# Fitting a helical minibinder to a Nocardia DUF3558 protein

The site on this target, a DUF3558 family protein from Nocardia, posed a problem of mixed chemistry. Its strands set arginines and a histidine among aromatic rings, while its loops presented nonpolar side chains alongside polar groups. A binder had to cover the greasy patches while compensating any charged or hydrogen-bonding group that it cut off from water.

The target sequence was: MKYRGIAEAVAAMTVIGLFVYGEKGIEWTTTGASTSTSTPAVWNPCTGIPDDALRAAGLLPATEDSGIPSRFGSGREVCRWFAPHISYAVTVYSTTETVTELERWDAEDATIAGRTGRRLKDAGASEHLNCLVAFPAQQGAVQLRVHVYRDSLDDDIPCRVLDLVAPPLMPVLPR

The starting design, a 77-residue minibinder with three helices, was: MSESDVEEFIKEVKKRIEKTLEKNPEIDESVRDEIENNIYILVKKFLEKNGDDDPEDELSIFFELIKILKELVKERQ

This is the structural model for those sequences.
């Protein structure tokens, strides 16, 4: 990548950058707590999803992000990939928690690529940028999340993207 | 667009990430999603302002910032 290694170099610099982008009105807001989890052996989406399935979903295998620990529970493996232009990302969760254990509140029935699951509502201000669906599996559950990177206000886009990316991924997900 | 312009941009975004993390002692996935979306917006605007439409530049800069975010979150754990 053209700009690799810049993150390390930035730590050593002290320069004026006030005129580039410092006056934006972008709000950075947040909530919540998080802790790392322990592991039983569960299906790992980072190794279990072949590159051909990722490409068919519009994802770049080279963007594999395996280092994000889940904040929830034990028995969990998580992997993420990005689309070109960072238009969306797909996260796959594999858990020993069942769909019932993952549901909290505003869950609703969903059928994605012919597989019945439950759409789970995420807490937080970014709800409109995400669509998360959980499916029963023998070990517990598998979840698909789409996050859309936009300044758009169309709340239905993430679930429409999920409908498009799930068909090439679904055959390789655990049942 | 020069490498030093990118370094200054990354430094400025890193400062914003640090301030956000300081104000939010508990970082969950929703907080990370919001920060990442804000990073995306800033990268898009930076590239537009510099007349850069190269998708490799977009991806490269975004991933350096995601790497910084992951390192900063890890330091707070």

Every structure and every change in binding described here came from prediction, not measurement.

## 1. R to F at position 32

Substituting R to F at position 32, in the binder's second helix, gave a design expected to be a stronger binder. The arginine had only grazed target I68 and P69, whereas the phenylalanine rested against both, and a nonpolar ring probably suited that loop better. This became the best design so far.

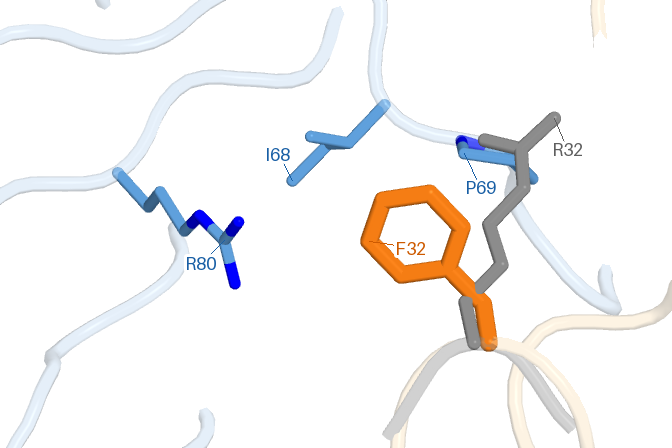
R to F at position 32, with the old side chain gray, the new one orange and target I68, P69 and R80 blue. The close-ups each come from a single predicted structure, whose polar contacts are dashed; a bond that most other predictions lack is treated as absent in the text.

## 2. E to R at position 36

With E to R at position 36, also in helix 2, the design was expected to be a much weaker binder. The glutamate had formed a salt bridge with target R80 and a hydrogen bond with Y149. The variant could not be placed reliably on the target, so repulsion between the two arginines remained a plausible inference.

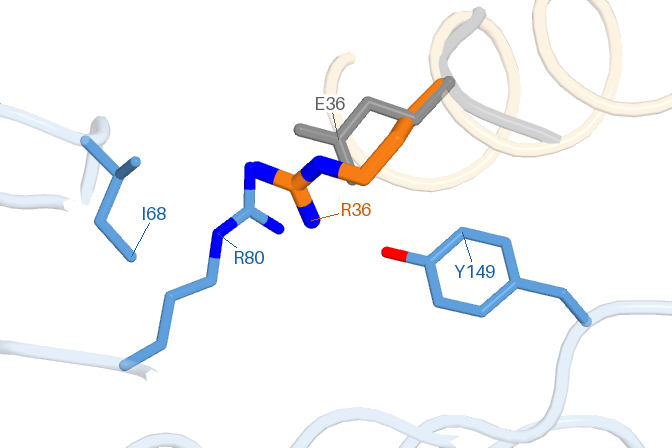
E to R at position 36, with the variant overlaid on the earlier pose beside target I68, R80 and Y149.

## 3. S to H at position 30

A weaker binder was expected from S to H at position 30, in helix 2. The serine had brushed target D122, G124 and A125, while the histidine lay against A123 and G124 and hydrogen-bonded to the A123 backbone. These added contacts did not explain the setback, and the serine stayed.

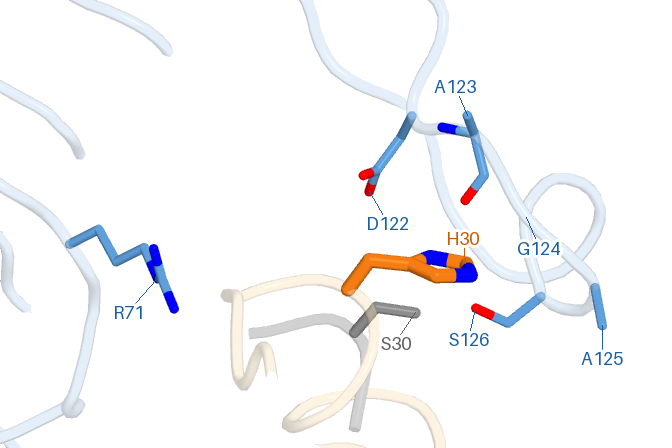
S to H at position 30, near target D122, A123, G124 and A125.

## 4. N to S at position 37

The design carrying N to S at position 37 was expected to be a weaker binder. From helix 2, the asparagine had leaned on target L129 and hydrogen-bonded to the backbone of R150. Serine, apparently too short for either job, made only faint contact with target H147.

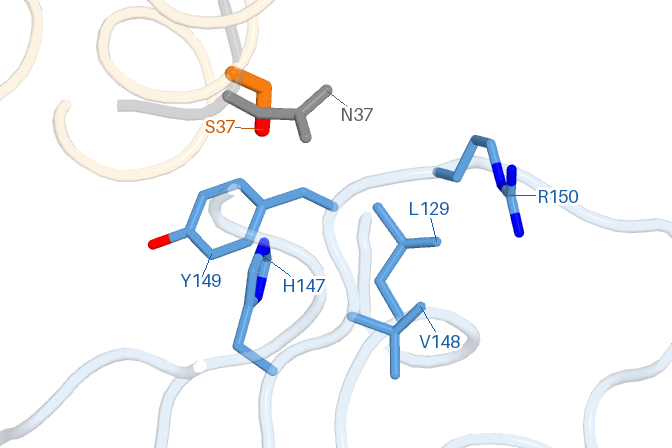
N to S at position 37, with target L129, H147 and R150.

## 5. F to Y at position 63

In helix 3, F to Y at position 63 was expected to make a far weaker binder. The phenylalanine had sat against target T63 and F82. Tyrosine kept T63, reached target M1 and hydrogen-bonded to the backbone of target E64, but left F82, while binder E29 lost its packing against target Y93. Accommodating the hydroxyl may have cost more in aromatic packing than the new bond repaid.

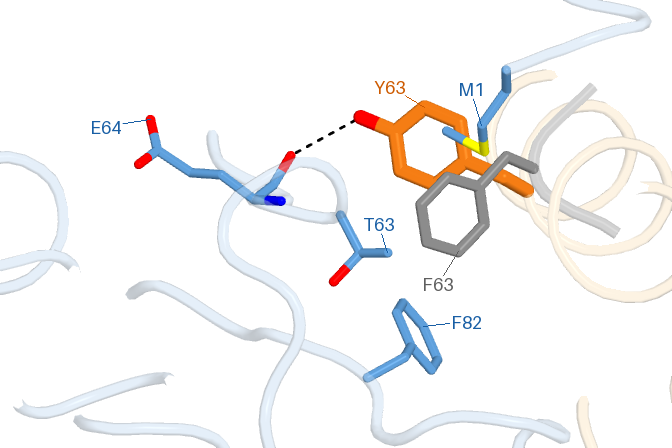
F to Y at position 63, among target M1, T63, E64 and F82.

## 6. E to H at position 58

For E to H at position 58, in helix 3, the expectation was a much weaker binder. Glutamate had lain across target H85 and I86, and histidine retained only I86. The binder also shifted, and its N37 lost the hydrogen bond to the target R150 backbone, suggesting that the disturbance spread to helix 2.

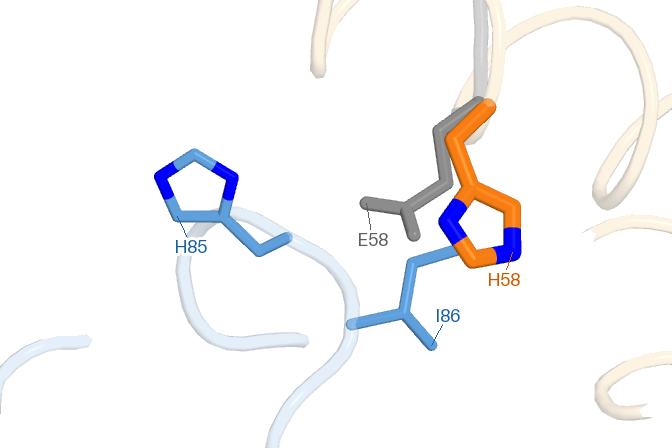
E to H at position 58 beside target H85 and I86, with the old binder overlaid on the new pose.

## 7. E to A at position 64

Changing E to A at position 64 produced what was expected to be a weaker binder. This helix 3 glutamate had touched target R4 and A7 and hydrogen-bonded to the backbones of G5 and A7. Alanine held no lasting contact, the pose moved, and binder I61 came off target Y3. The glutamate may have helped tether the target's N-terminal segment.

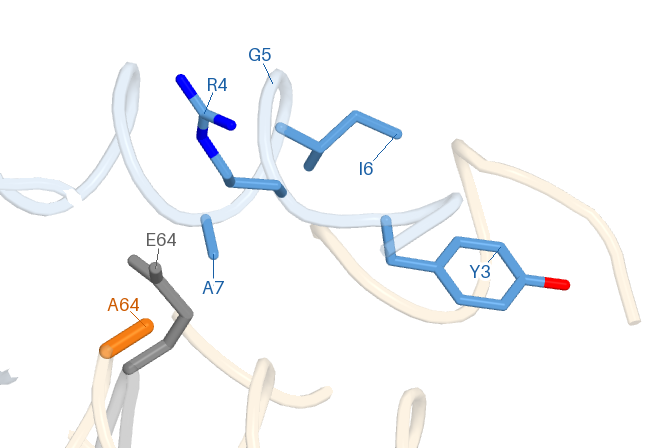
E to A at position 64, alongside target Y3, R4, G5 and A7.

## 8. E to D at position 29

The substitution E to D at position 29, in helix 2, was expected to yield a weaker binder. Glutamate had packed against target R71 and Y93, hydrogen-bonded to Y93 and formed a salt bridge with R145. Aspartate, one methylene shorter, only skimmed those residues and target P69. A new hydrogen bond from binder S30 to the target A125 backbone apparently did not compensate.

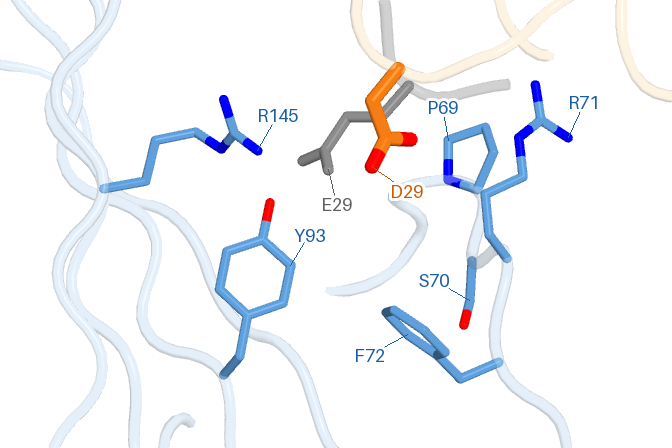
E to D at position 29, with target P69, R71, Y93 and R145.

## 9. E to P at position 29

With E to P at position 29, the design was expected to be about as strong a binder as the best design so far. Proline kept the contact with target R71 but gave up Y93 and R145, and in the altered pose binder D57 left target Y3. The glutamate was retained, yet its polar contacts looked dispensable, so their loss alone could not explain the aspartate result. Proline's rigidity near the start of a helix may have offered some compensation.

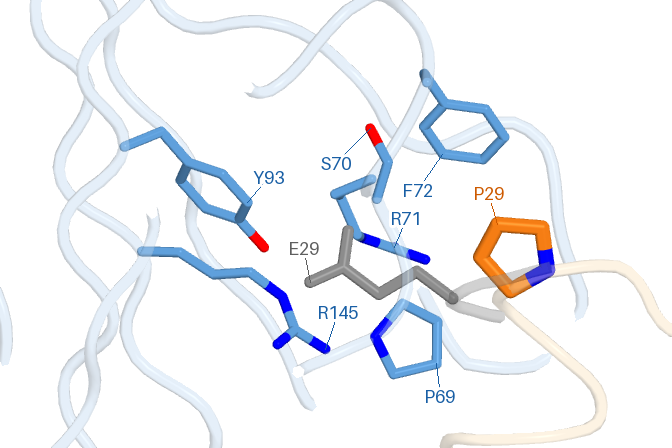
E to P at position 29, near target R71, Y93 and R145.

## 10. E to N at position 58

A far weaker binder was expected after E to N at position 58. Packing against target H85 and I86 gave way to a hydrogen bond with the H85 backbone, and the binder changed position. The shorter side chain probably covered this loop less well.

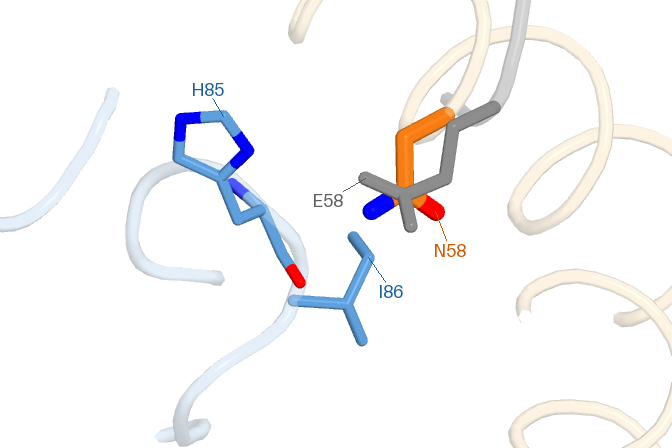
E to N at position 58, next to target H85 and I86.

## 11. Y to L at position 40

Substituting Y to L at position 40, in helix 2, was expected to give a much weaker binder. Tyrosine had rested on target I86 and Y149. No trustworthy arrangement of the complex emerged with leucine, which suggested, without showing, that a smaller branched side chain could not replace the broad ring.

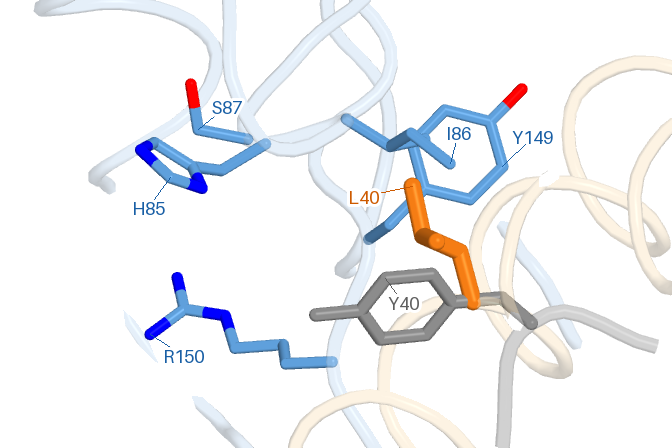
Y to L at position 40, with the variant overlaid on the earlier pose near target I86 and Y149.

## 12. E to L at position 36

The design with E to L at position 36 was expected to be a far weaker binder. Leucine touched target Y149 but could neither hydrogen-bond to it nor pair with R80. Binder E29 took up a salt bridge with R80 and binder I66 met target F82, while binder I61 lost target Y3. Together with the arginine variant, this pointed to a need for a carboxylate at position 36 itself.

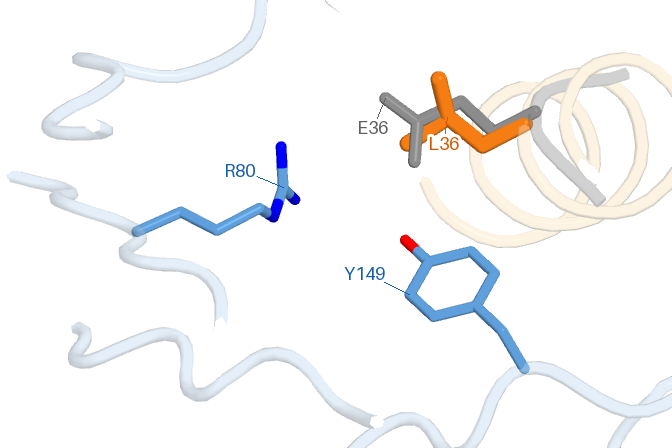
E to L at position 36, with target R80 and Y149.

## 13. F to Y at position 32

Going from F to Y at position 32 was expected to make a weaker binder. Phenylalanine had covered target I68 and P69, whereas tyrosine held only P69. As the pose shifted, binder N37 lost its bond to the target R150 backbone, and binder D57 and I61 left target Y3. The hydroxyl seemed a poor fit for this nonpolar patch.

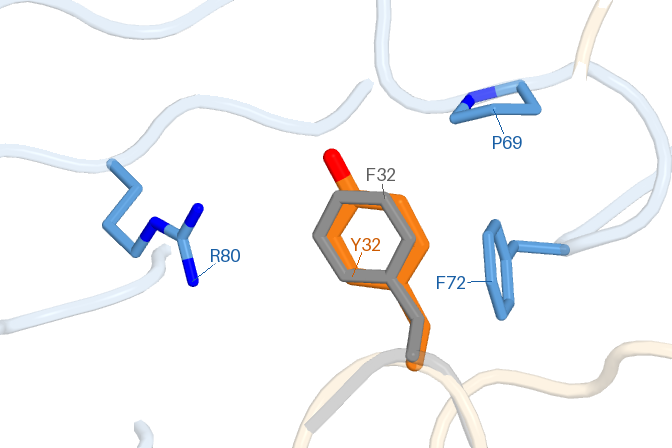
F to Y at position 32 near target P69, F72 and R80, with the old binder overlaid on the new pose.

## 14. E to R at position 58

For E to R at position 58, a weaker binder was expected. Arginine made only glancing contact with target H85 and I86, where glutamate had packed. That loss seemingly outweighed a new hydrogen bond from the binder's M1 backbone to target Y3 and a new contact between binder E56 and target M1.

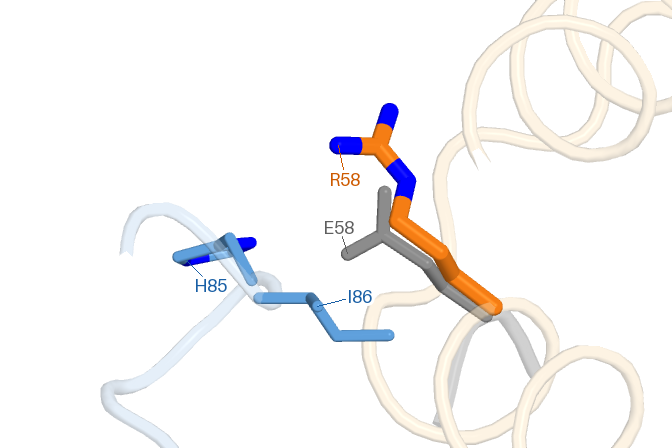
E to R at position 58, beside target H85 and I86.

## 15. D to F at position 33

With D to F at position 33, in helix 2, the design was expected to be a stronger binder. Aspartate had formed a salt bridge with target R145 and touched H147. Phenylalanine packed against both, although binder D57 lost target Y3. Arginine and histidine offer flat faces to an aromatic ring, and such packing may have been worth more than a charge pair that was costly to strip of water. F33 joined F32 in the best design so far.

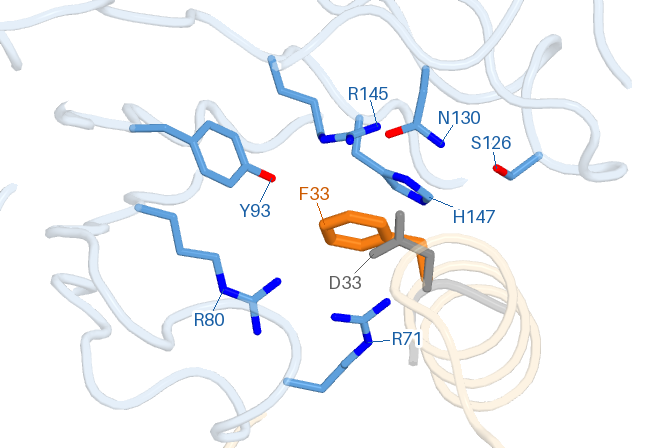
D to F at position 33, among target Y93, N130, R145 and H147.

## 16. E to Q at position 58

Changing E to Q at position 58 was expected to leave binding strength about the same. Glutamine kept target I86 but not H85, and binder V6, E7 and I10 in helix 1 gained contacts with target I6. Because glutamine closely matches glutamate in size, shape seemed more important here than charge, though the helix 1 contacts may have contributed. The glutamate was kept.

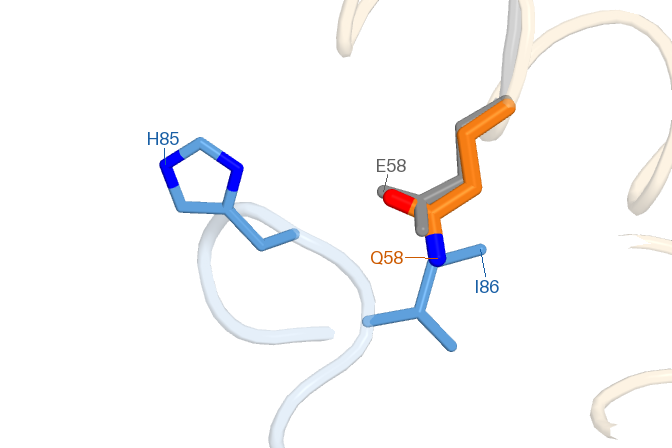
E to Q at position 58 by target H85 and I86, with the old binder overlaid on the new pose.

## 17. F to V at position 32

The substitution F to V at position 32 was expected to produce a weaker binder. In the best design so far, the ring lay against target P69 and F72. Valine scarcely reached P69, and the binder shifted, bringing its D57 back to target Y3. Nonpolar character was apparently insufficient without the ring's reach.

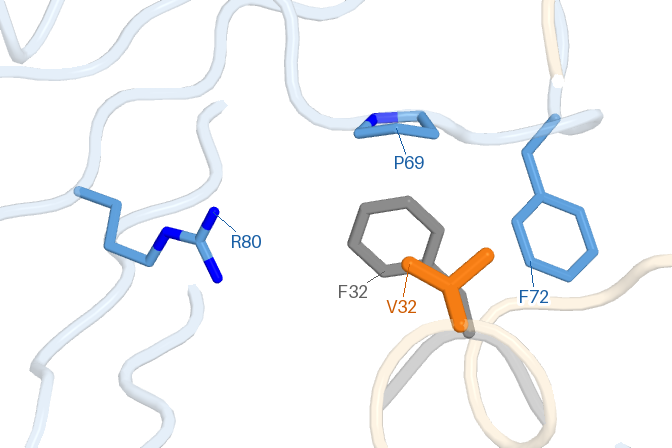
F to V at position 32, with target P69, F72 and R80.

## 18. N to Q at position 37

The design carrying N to Q at position 37 was expected to be a stronger binder. Glutamine kept target L129, added packing against Y149, and traded the hydrogen bond to the R150 backbone for bonds to H147 and the Y149 backbone. In the shifted pose, binder E34 gained a hydrogen bond to target S126 and binder I41 left target D151. The extra methylene probably brought the amide within reach of better partners, and the substitution was carried forward.

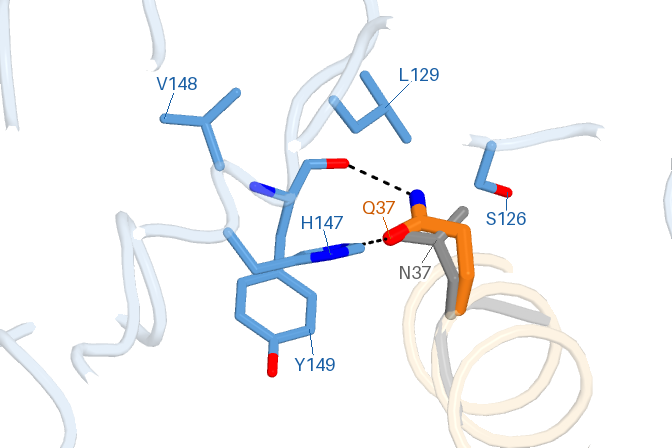
N to Q at position 37 near target L129, H147 and Y149, with the old binder overlaid on the new pose.

## The resulting design

The best design overall combined R to F at position 32, D to F at position 33 and N to Q at position 37. Its interface was confidently modelled, and it was expected to be a far stronger binder than the starting design.

Its sequence was: MSESDVEEFIKEVKKRIEKTLEKNPEIDESVFFEIEQNIYILVKKFLEKNGDDDPEDELSIFFELIKILKELVKERQ

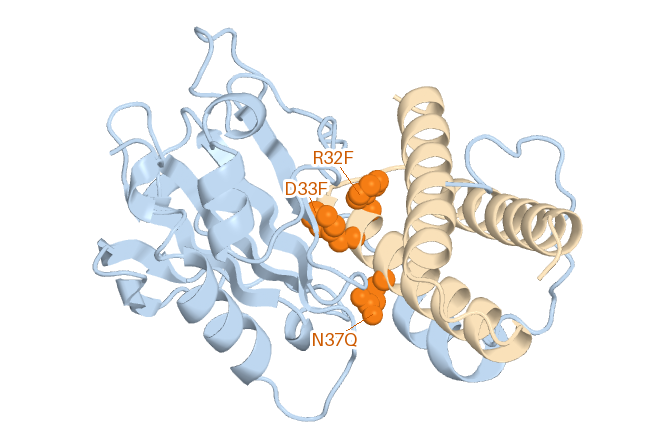
The whole final complex, with the target pale blue, the binder pale orange and the side chains that differ from the start as orange spheres.

## What this target wanted from a binder

The predictions favored an interface carried by helices 2 and 3. On helix 2, they favored phenylalanine at position 32 against target I68 and P69, and another at 33 against target R145. Beside these belonged glutamate at 36 for target R80 and Y149, glutamine at 37 for target L129, H147 and Y149, and tyrosine at 40 across target I86 and Y149. Position 29 accepted glutamate or proline but did less well with aspartate.

On helix 3, they favored phenylalanine at 63 against target T63 and F82, glutamate or glutamine at 58 against target I86, and glutamate over alanine at 64. Binder L59 and F62 also covered target I86, and binder K70 paired with target D65, but those positions were never varied.

The predictions argued against adding a hydroxyl to the rings at 32 and 63, shrinking the side chains at 32, 37 or 40, placing histidine, asparagine or arginine at 58, and removing the acid at 36. Salt bridges had to be judged individually, since the models preferred a carboxylate facing target R80 but an aromatic ring at position 33 facing target R145.